# A nanobody against the F101/W102 surface of a thioredoxin domain-containing protein

W102 is the residue to look at first: a large, flat aromatic side chain on a helix of the target, next to F101 and close to L105. Together they give a binder a greasy surface to cover. Around it the character changes. R98 and E94 bring opposite charges on helical positions, while the strand residues Y78, K81, E82, V83 and E84, with E79 in a loop, mix greasy and charged groups.

The target is a thioredoxin domain-containing protein from Pseudomonadota, and the sequence shown may be one domain of it. Proteins with this fold often carry out thiol-disulfide chemistry through a pair of cysteines.

Target sequence: MKIATTLKEIEQHINENPFALLLIKAPNCGVCTAVAQQLEALLPTYPTLSAMQANIADIPEMASYFHALTAPVVLIFYEQKEVERFARFVPLQELKVRLDFWQNLHA

The binder is a nanobody, numbered sequentially along the chain shown rather than by an antibody scheme.

Starting nanobody: QVQLQESGGGLVQPGGSLRLSCAASGSTISDYHVGWYRQAPGKQREPVAISVREDLTFYAEPVKGRFTISRDNAQNKVYLQMNSLKPEDTAVYYCWLLDRGTSRESWGQGTQVTVSS

The two are predicted to dock like this:
Amino acid sequence: MKIATTLKEIEQHINENPFALLLIKAPNCGVCTAVAQQLEALLPTYPTLSAMQANIADIPEMASYFHALTAPVVLIFYEQKEVERFARFVPLQELKVRLDFWQNLHA
Amino acid sequence: QVQLQESGGGLVQPGGSLRLSCAASGSTISDYHVGWYRQAPGKQREPVAISVREDLTFYAEPVKGRFTISRDNAQNKVYLQMNSLKPEDTAVYYCWLLDRGTSRESWGQGTQVTVSS
């Protein structure tokens, strides 16, 4: 999963990929690390999904830009629009259902 | 459980219009993804139009510019306005909901749309 260090990289990722995911992490967040590992395991199932992660410490403006008030936050974008959001609690089974839905719609 | 009932299907000539309605009962639709799918004979069921929320909608390429999905959260209804109908639009049309909290899907029984001269 690619790591962004600037907001511009994130904007380009969303604009250039019809089906995109962003994981927003924070420093010293064990839950964020667990979510990142779970996402890495899921990504091979979603070949059309382009995933990126970023830490709020590297890109503080993400908090206001995405209204990311907690960590972790998982955002899913379809055709450049935010269509799913998981904040604070990222239930893997629910995330998988939503990724399945959007992947099948893209095909 | 949410129950869905479609109406408004029928026989129409090419170039005509139909408006499908879907009444939901058992829960409110305000936090649901809502949509319409269709299934033509011998084909897989496919998405036609999806509404994530009132101001965010997605359309399958063959229907863009001709079909419009809308929702009335107060009346618990979903609509599909179908204009400039073509023979390839002939299918059974299904109302669909996805509960954003549980990720549970609900399907209607379907309504037939036939576009023929």

Every structure and outcome below is computed, not measured: the effect of each mutation is inferred from how a structure prediction model judges the interface.

In the starting design, binder residues I50, V52 and F58 (CDR2) and W96 (CDR3) cover the greasy patch, with P47 of the framework against L105. Binder H33 (CDR1) hydrogen-bonds to the target's E84, and binder S103 (CDR3) to its E94 and R98. Each design below is compared with the incumbent, the best design so far.

## T28I/T102N

With T28I/T102N in place, predicted binding to the target is stronger than for the starting design, so both mutations are carried forward. Residue 28 is in CDR1 and has no steady target contact before or after. Residue 102 is in CDR3, where threonine and asparagine alike only graze the target's E94. The contacts do not explain the gain, and neither mutation can be credited alone.

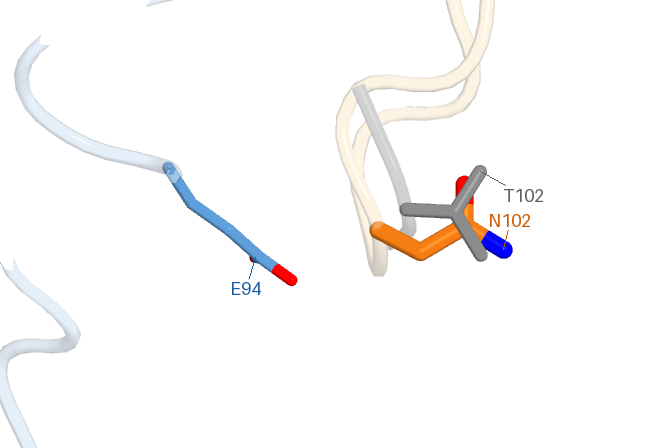
Close-up of T102N, with the old side chain in gray, the new one in orange and the target's E94 in blue. These views use one predicted model apiece and draw its polar contacts as dashes; the text counts only contacts that most of the models share.

## N102Y/S103Y

Under the N102Y/S103Y variant, interaction with the target is predicted to be strongly disfavoured, and the incumbent stays. Both residues are in CDR3. In the incumbent, S103 hydrogen-bonds to the target's R98 and rests against V97, while N102 touches E94 lightly. With two tyrosines the model no longer places the complex with confidence. A likely reason is size: two bulky rings replace small side chains where the binder already sits close to the helix.

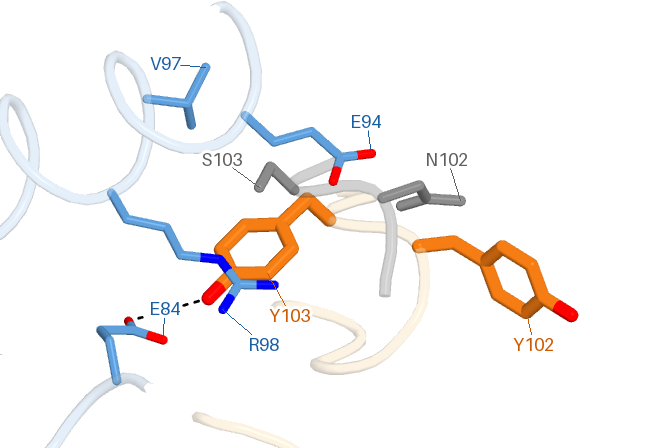
Close-up of S103Y and N102Y, with the target's E84, E94, V97 and R98.

## T57S/R100K/G101K

T57S/R100K/G101K leaves the modelled hold of the binder on the target tighter than in the incumbent, and all three mutations are kept. Residue 57, in CDR2, has no steady contact either way. In CDR3, the backbone of residue 100 keeps its hydrogen bond to the target's R98, and the new lysine side chain also lies against that arginine. K101 touches E94 and R98 only lightly, as G101 did. Contacts change so little that the source of the gain stays open.

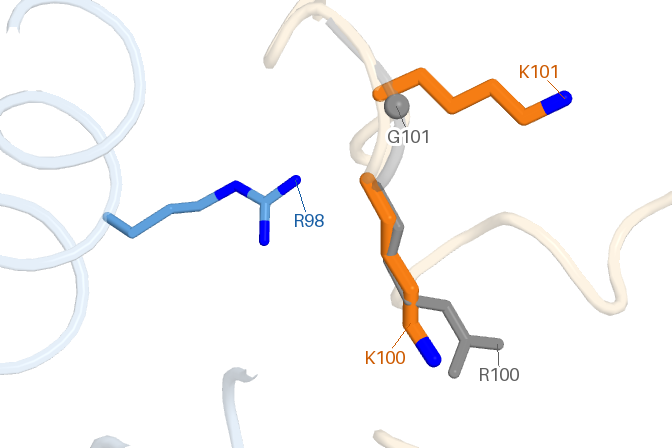
Close-up of R100K and G101K, with the target's R98.

## R104V

Our calculations indicate that R104V favors complex formation with the target relative to the incumbent, so V104 is carried forward. This CDR3 residue has no steady target contact as arginine or as valine; the differences appear elsewhere. Binder Y37 and P47, both framework, now reach the target's F101, and P47 also meets N104. Against that, binder R53 loses its hydrogen bond to the backbone of E82, and the backbone of D99 loses one to R98. Swapping a charged side chain for a greasy one may let the framework settle closer to F101, though that is an inference.

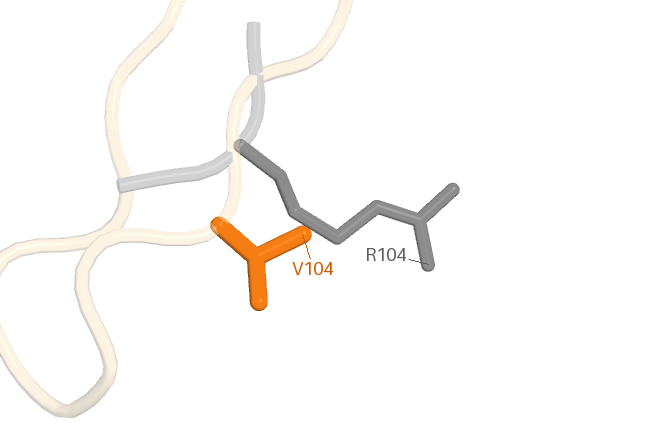
Close-up of R104V, where no target residue is close enough to be drawn.

## L98Q/S103H

With L98Q/S103H in place, binding to the target is predicted to be far weaker than for the incumbent, which stays. In CDR3, L98 lies along the target's R98, while S103 hydrogen-bonds to E94 and R98 and also touches V97. The variant gives no pose the model trusts, so its new contacts cannot be read. Histidine is bulkier than serine and glutamine more polar than leucine; either could disturb this close fit, and the pair does not say which does.

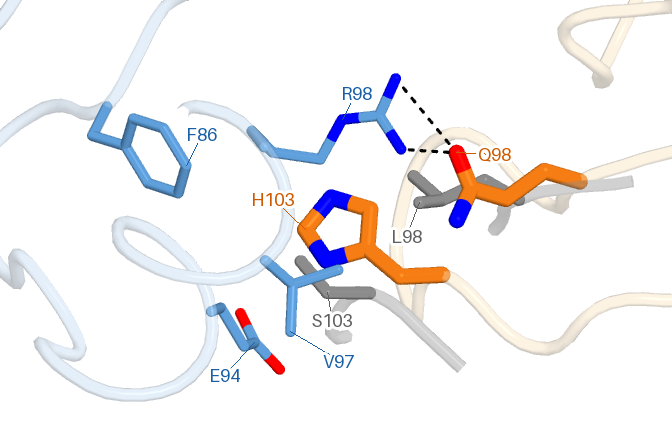
Close-up of S103H and L98Q, with the target's F86, E94, V97 and R98.

## H33E/F58L/N102T

Under the H33E/F58L/N102T variant, interaction with the target is expected to be strongly disfavoured, and none of the three mutations is kept. Binder H33 hydrogen-bonds to the target's E84, F58 spans Y78, E79, K81, V83 and W102, and N102 grazes E94. The modelled complex loses its confident placement. The plainest suspect is H33E, which would set one negative charge facing another at E84, but the three mutations are not separated here.

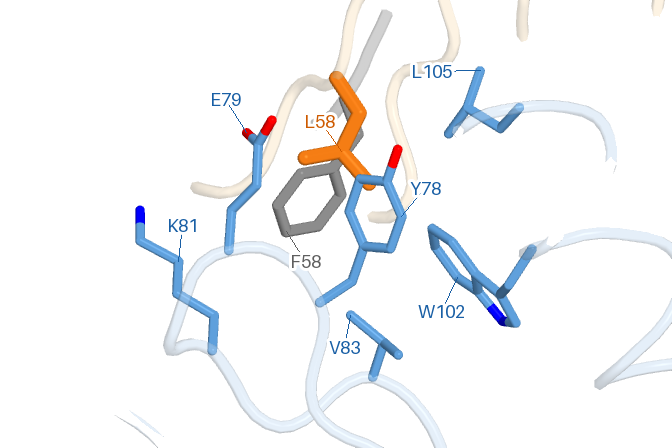
Close-up of F58L, with the target's Y78, E79, K81, V83, W102 and L105.

## L56I/F58H

L56I/F58H leaves the predicted hold of the binder on the target much looser than in the incumbent, and neither mutation is kept. Both positions are in CDR2. L56 lies against the target's K81, and F58 covers the stretch from Y78 to W102. Again the model finds no placement it trusts. Histidine is more polar than phenylalanine and so probably suits this largely greasy contact less well, while L56I is a mild change whose share is unknown.

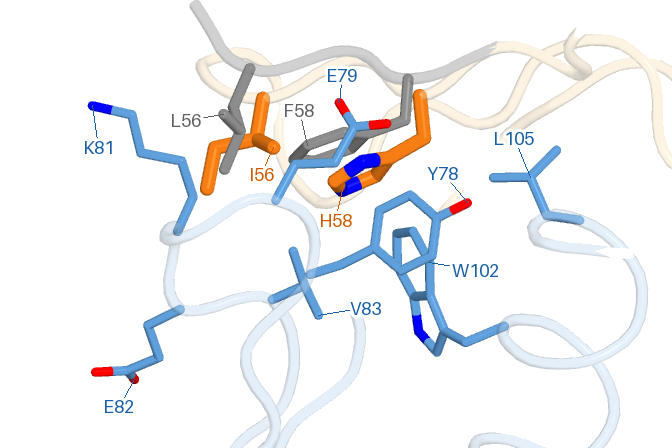
Close-up of F58H and L56I laid onto the earlier design's pose, with the target's Y78, E79, K81, E82, V83, W102 and L105.

## I50V/F58L

Our calculations indicate that I50V/F58L favors complex formation with the target relative to the incumbent, and both mutations are carried forward. At CDR2 position 50, valine keeps isoleucine's contacts with the target's F101 and W102. At position 58, leucine still meets Y78, E79 and W102 but gives up K81 and V83. Binder R53 regains its hydrogen bond to the backbone of E82. Both new side chains are smaller yet still greasy, which may ease the fit over W102; the pair has to share the credit.

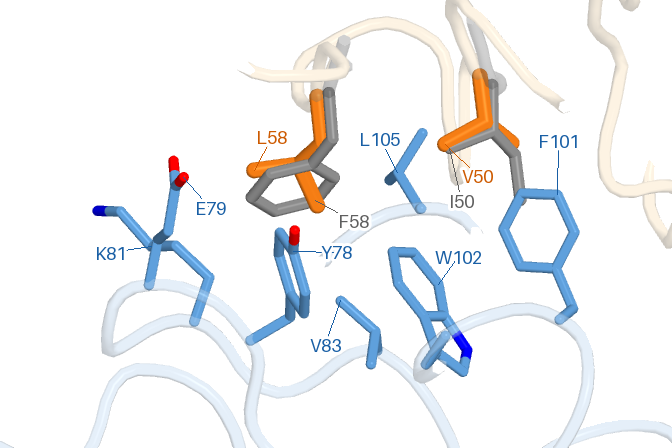
Close-up of F58L and I50V, with the target's Y78, E79, K81, V83, F101, W102 and L105.

## L98R/S103D

With L98R/S103D in place, binding to the target is predicted to be far weaker than for the incumbent, which stays. The binder takes up a different pose, in which its R98 forms a salt bridge with the target's D100 and its D103 forms one with K96. These replace the incumbent's contacts around the target's R98 and E94. The new charge pairs evidently do not make up for what is lost in the model. A charged arginine in place of a greasy leucine, close to the target's own R98, is a plausible reason for the move.

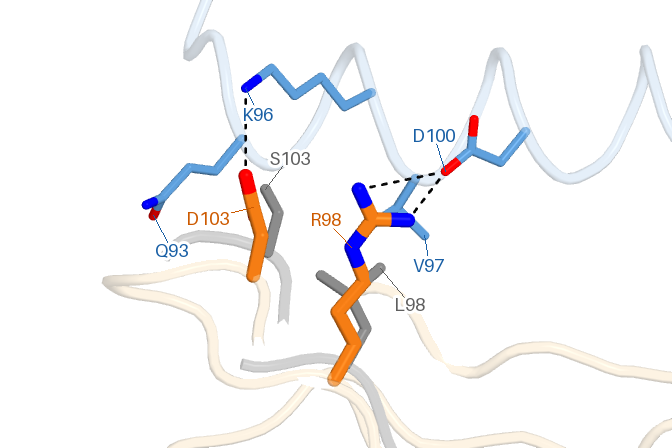
Close-up of S103D and L98R with the old binder laid onto the new pose, showing the target's Q93, K96, V97 and D100.

## L58F/L98T

Under the L58F/L98T variant, interaction with the target is predicted to be strongly disfavoured, so L58 and L98 remain. F58 recovers the contacts with the target's K81 and V83, and T98 still touches R98. Binder H33 gains a hydrogen bond to the backbone of V83, but S103 loses its bond to E94. The contact list alone does not account for so large a drop. Threonine's smaller, more polar side chain may serve position 98 poorly, but L58F came with it.

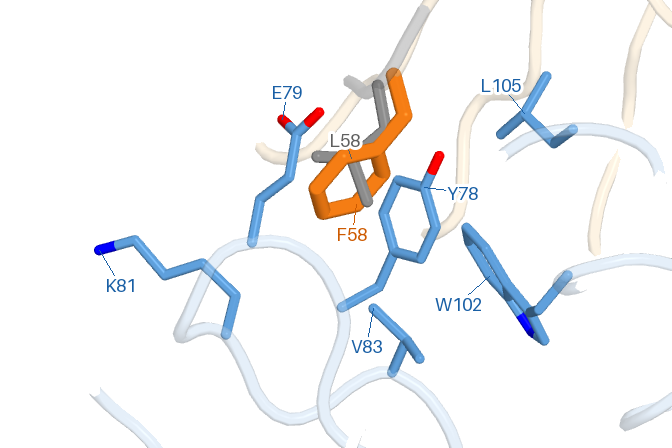
Close-up of L58F, with the target's Y78, E79, K81, V83, W102 and L105.

## L98N/K101Y

L98N/K101Y leaves the modelled hold of the binder on the target much looser than in the incumbent, and neither mutation is kept. N98 only grazes the target's R98, and Y101 brushes E82 instead of E94 and R98. The pose shifts, costing H33 its contacts with E84 and V50 its contact with W102. Short, polar asparagine probably covers the arginine less well than leucine, though K101Y may contribute.

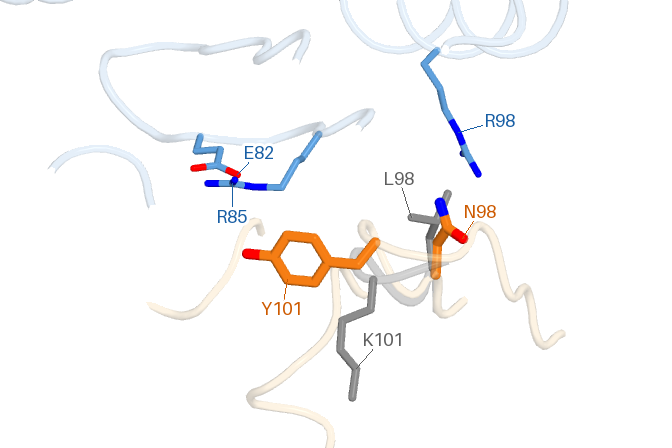
Close-up of L98N and K101Y with the old binder laid onto the new pose, showing the target's E82, R85 and R98.

## V50N/V52T/S103G

Our calculations indicate that V50N/V52T/S103G strongly disfavors complex formation with the target, and the incumbent stays. Binder V50 rests on the target's F101 and W102, V52 on V83 and W102, and S103 bonds to E94 and R98. The model has no trusted placement for the variant. The mutations put polar groups against greasy ones and remove the serine's hydroxyl, both likely costs, but they cannot be ranked.

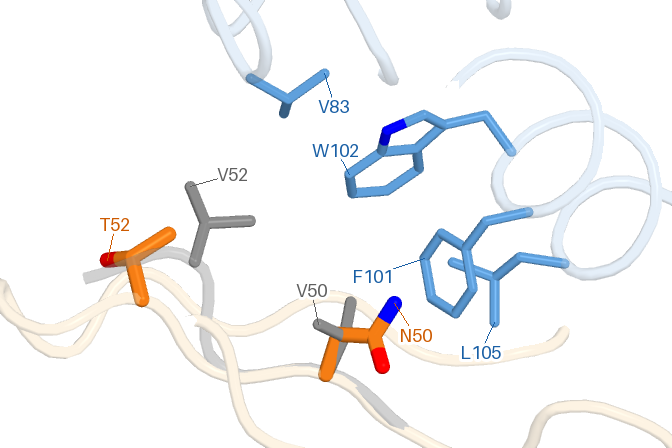
Close-up of V50N and V52T laid onto the earlier design's pose, with the target's V83, F101, W102 and L105.

## L56E/W96F

With L56E/W96F in place, binding to the target is predicted to be far weaker than for the incumbent, which stays. In a different pose, E56 forms a salt bridge with the target's R98 but also sits near the like-charged E84. F96 has no steady contact, whereas W96 lies against F101. Losing that aromatic contact is a likely part of the cost, alongside the charge placed at 56.

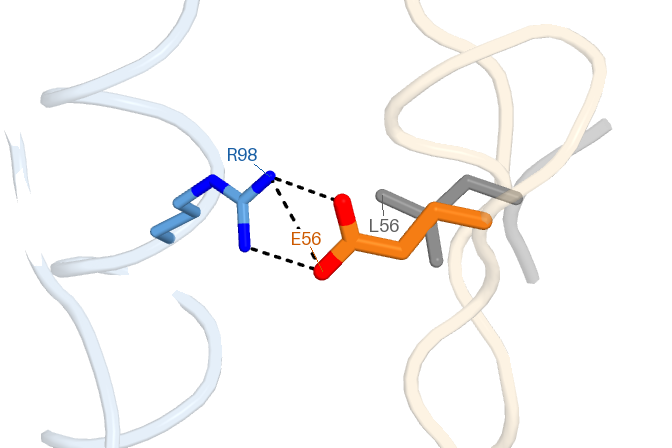
Close-up of L56E with the old binder laid onto the new pose, showing the target's R98.

## L58M

Under the L58M variant, interaction with the target is predicted to be essentially unaffected, so the incumbent keeps its leucine. M58 touches the target's Y78, E79 and W102 as L58 does, and adds K81. The two side chains are similar in size and both greasy, which probably explains why they are interchangeable here.

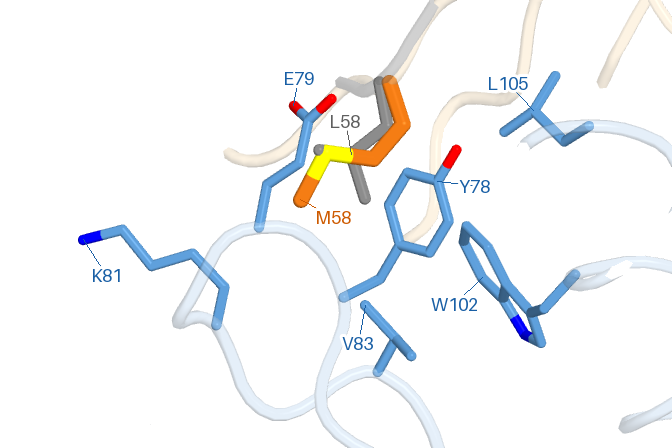
Close-up of L58M, with the target's Y78, E79, K81, V83, W102 and L105.

## L56Y/N102R/S103T

L56Y/N102R/S103T leaves the predicted hold of the binder on the target much looser than in the incumbent, and none of the three is kept. Y56 gains a hydrogen bond to the target's E84 and lies against R98, but the pose shifts. R102 and T103 have no steady contact, H33 loses E84, and V50 loses W102. A bulkier side chain at 56 may help push the binder out of place, but the other two mutations could do so as well.

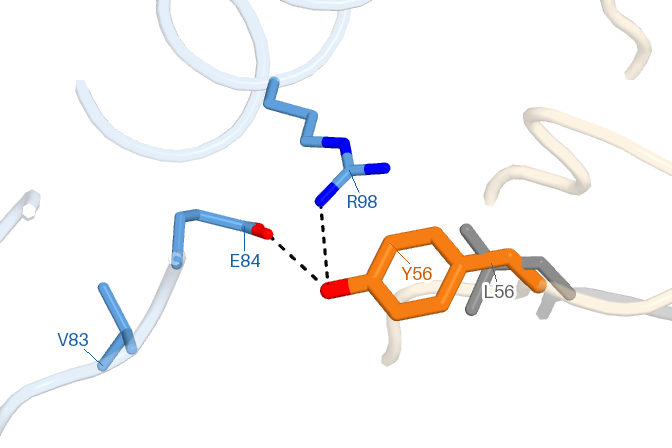
Close-up of L56Y with the old binder laid onto the new pose, showing the target's V83, E84 and R98.

## H33K/N102T

Our calculations indicate that H33K/N102T disfavors complex formation with the target, a plain loss rather than a collapse, and the incumbent stays. K33 forms a salt bridge with the target's E84 and a hydrogen bond to the backbone of V83, but it also comes near the like-charged R98. That repulsion may offset the new bonds. T102 grazes E94 just as N102 does.

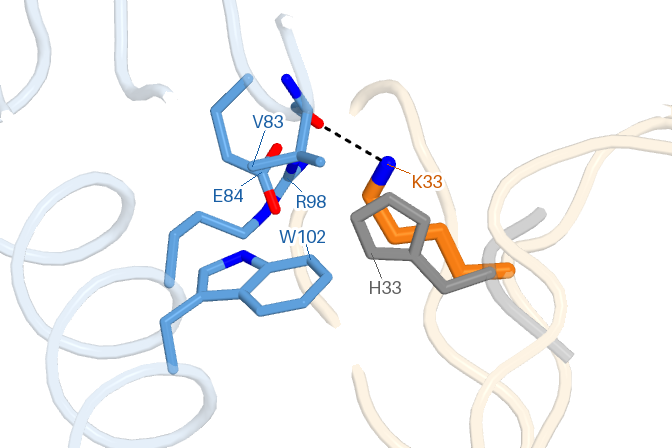
Close-up of H33K, with the target's V83, E84, R98 and W102.

## V52I

With V52I in place, binding to the target is predicted to be far weaker than for the incumbent, which stays. V52 rests on the target's V83 and W102, and for the isoleucine variant the model finds no confident placement. This mutation stands alone, so the loss belongs to it. Isoleucine is just as greasy and only slightly larger, so a lack of spare room is the natural guess, though no contact confirms it.

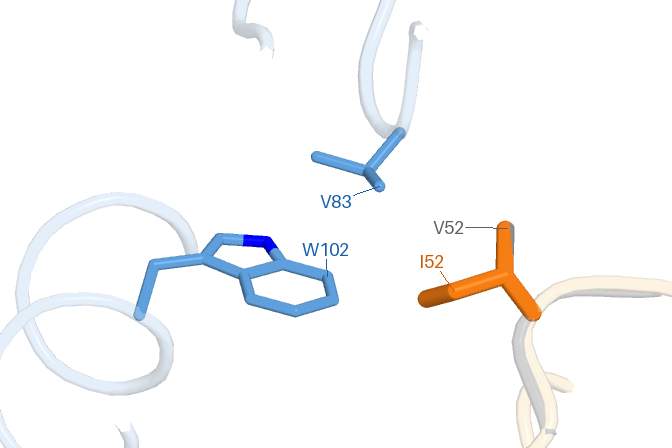
Close-up of V52I laid onto the earlier design's pose, with the target's V83 and W102.

## The final design

The overall best is the design that became the incumbent with I50V/F58L. Relative to the start it carries T28I, I50V, T57S, F58L, R100K, G101K, T102N and R104V, and its predicted binding is far stronger, with a confidently modelled interface.

Final nanobody: QVQLQESGGGLVQPGGSLRLSCAASGSIISDYHVGWYRQAPGKQREPVAVSVREDLSLYAEPVKGRFTISRDNAQNKVYLQMNSLKPEDTAVYYCWLLDKKNSVESWGQGTQVTVSS

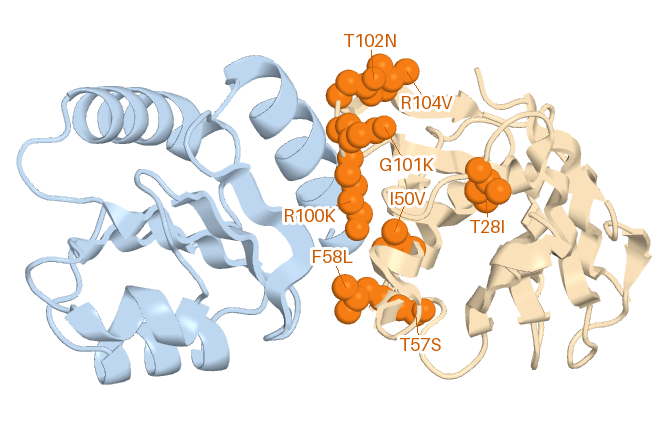
The whole final complex, with the target in pale blue, the binder in pale orange and the side chains that differ from the start as orange spheres.

## What this target wants from a binder

The predictions favor compact, greasy side chains over the target's F101 and W102. At binder position 50, valine serves well, and asparagine appears only in a failed combination. Position 52 wants valine itself: isoleucine alone is enough to lose the pose. Position 58 accepts leucine or methionine equally, while histidine and a return to phenylalanine fare badly in company with other mutations. W96 is best left to cover F101, since its one replacement, also a combined change, does poorly.

Around the target's R98 and E94, the predictions favor leucine at binder position 98 and serine at 103. Every replacement tried at either position accompanies a large loss, whether polar, charged, larger or smaller, but always alongside another mutation, so the evidence is consistent rather than isolated. Leucine at 56, against K81, has the same kind of support. Histidine at 33 suits E84 better than glutamate or lysine in the combinations tried.

Positions with little direct contact still matter. R104V helps by itself, and lysines at 100 and 101 arrive with a gain that cannot be divided between them and T57S. The main things to avoid are polar or charged groups against the greasy patch, extra bulk where the fit is close, and trust in a new salt bridge for its own sake: several appear in these models, and none comes with a better prediction.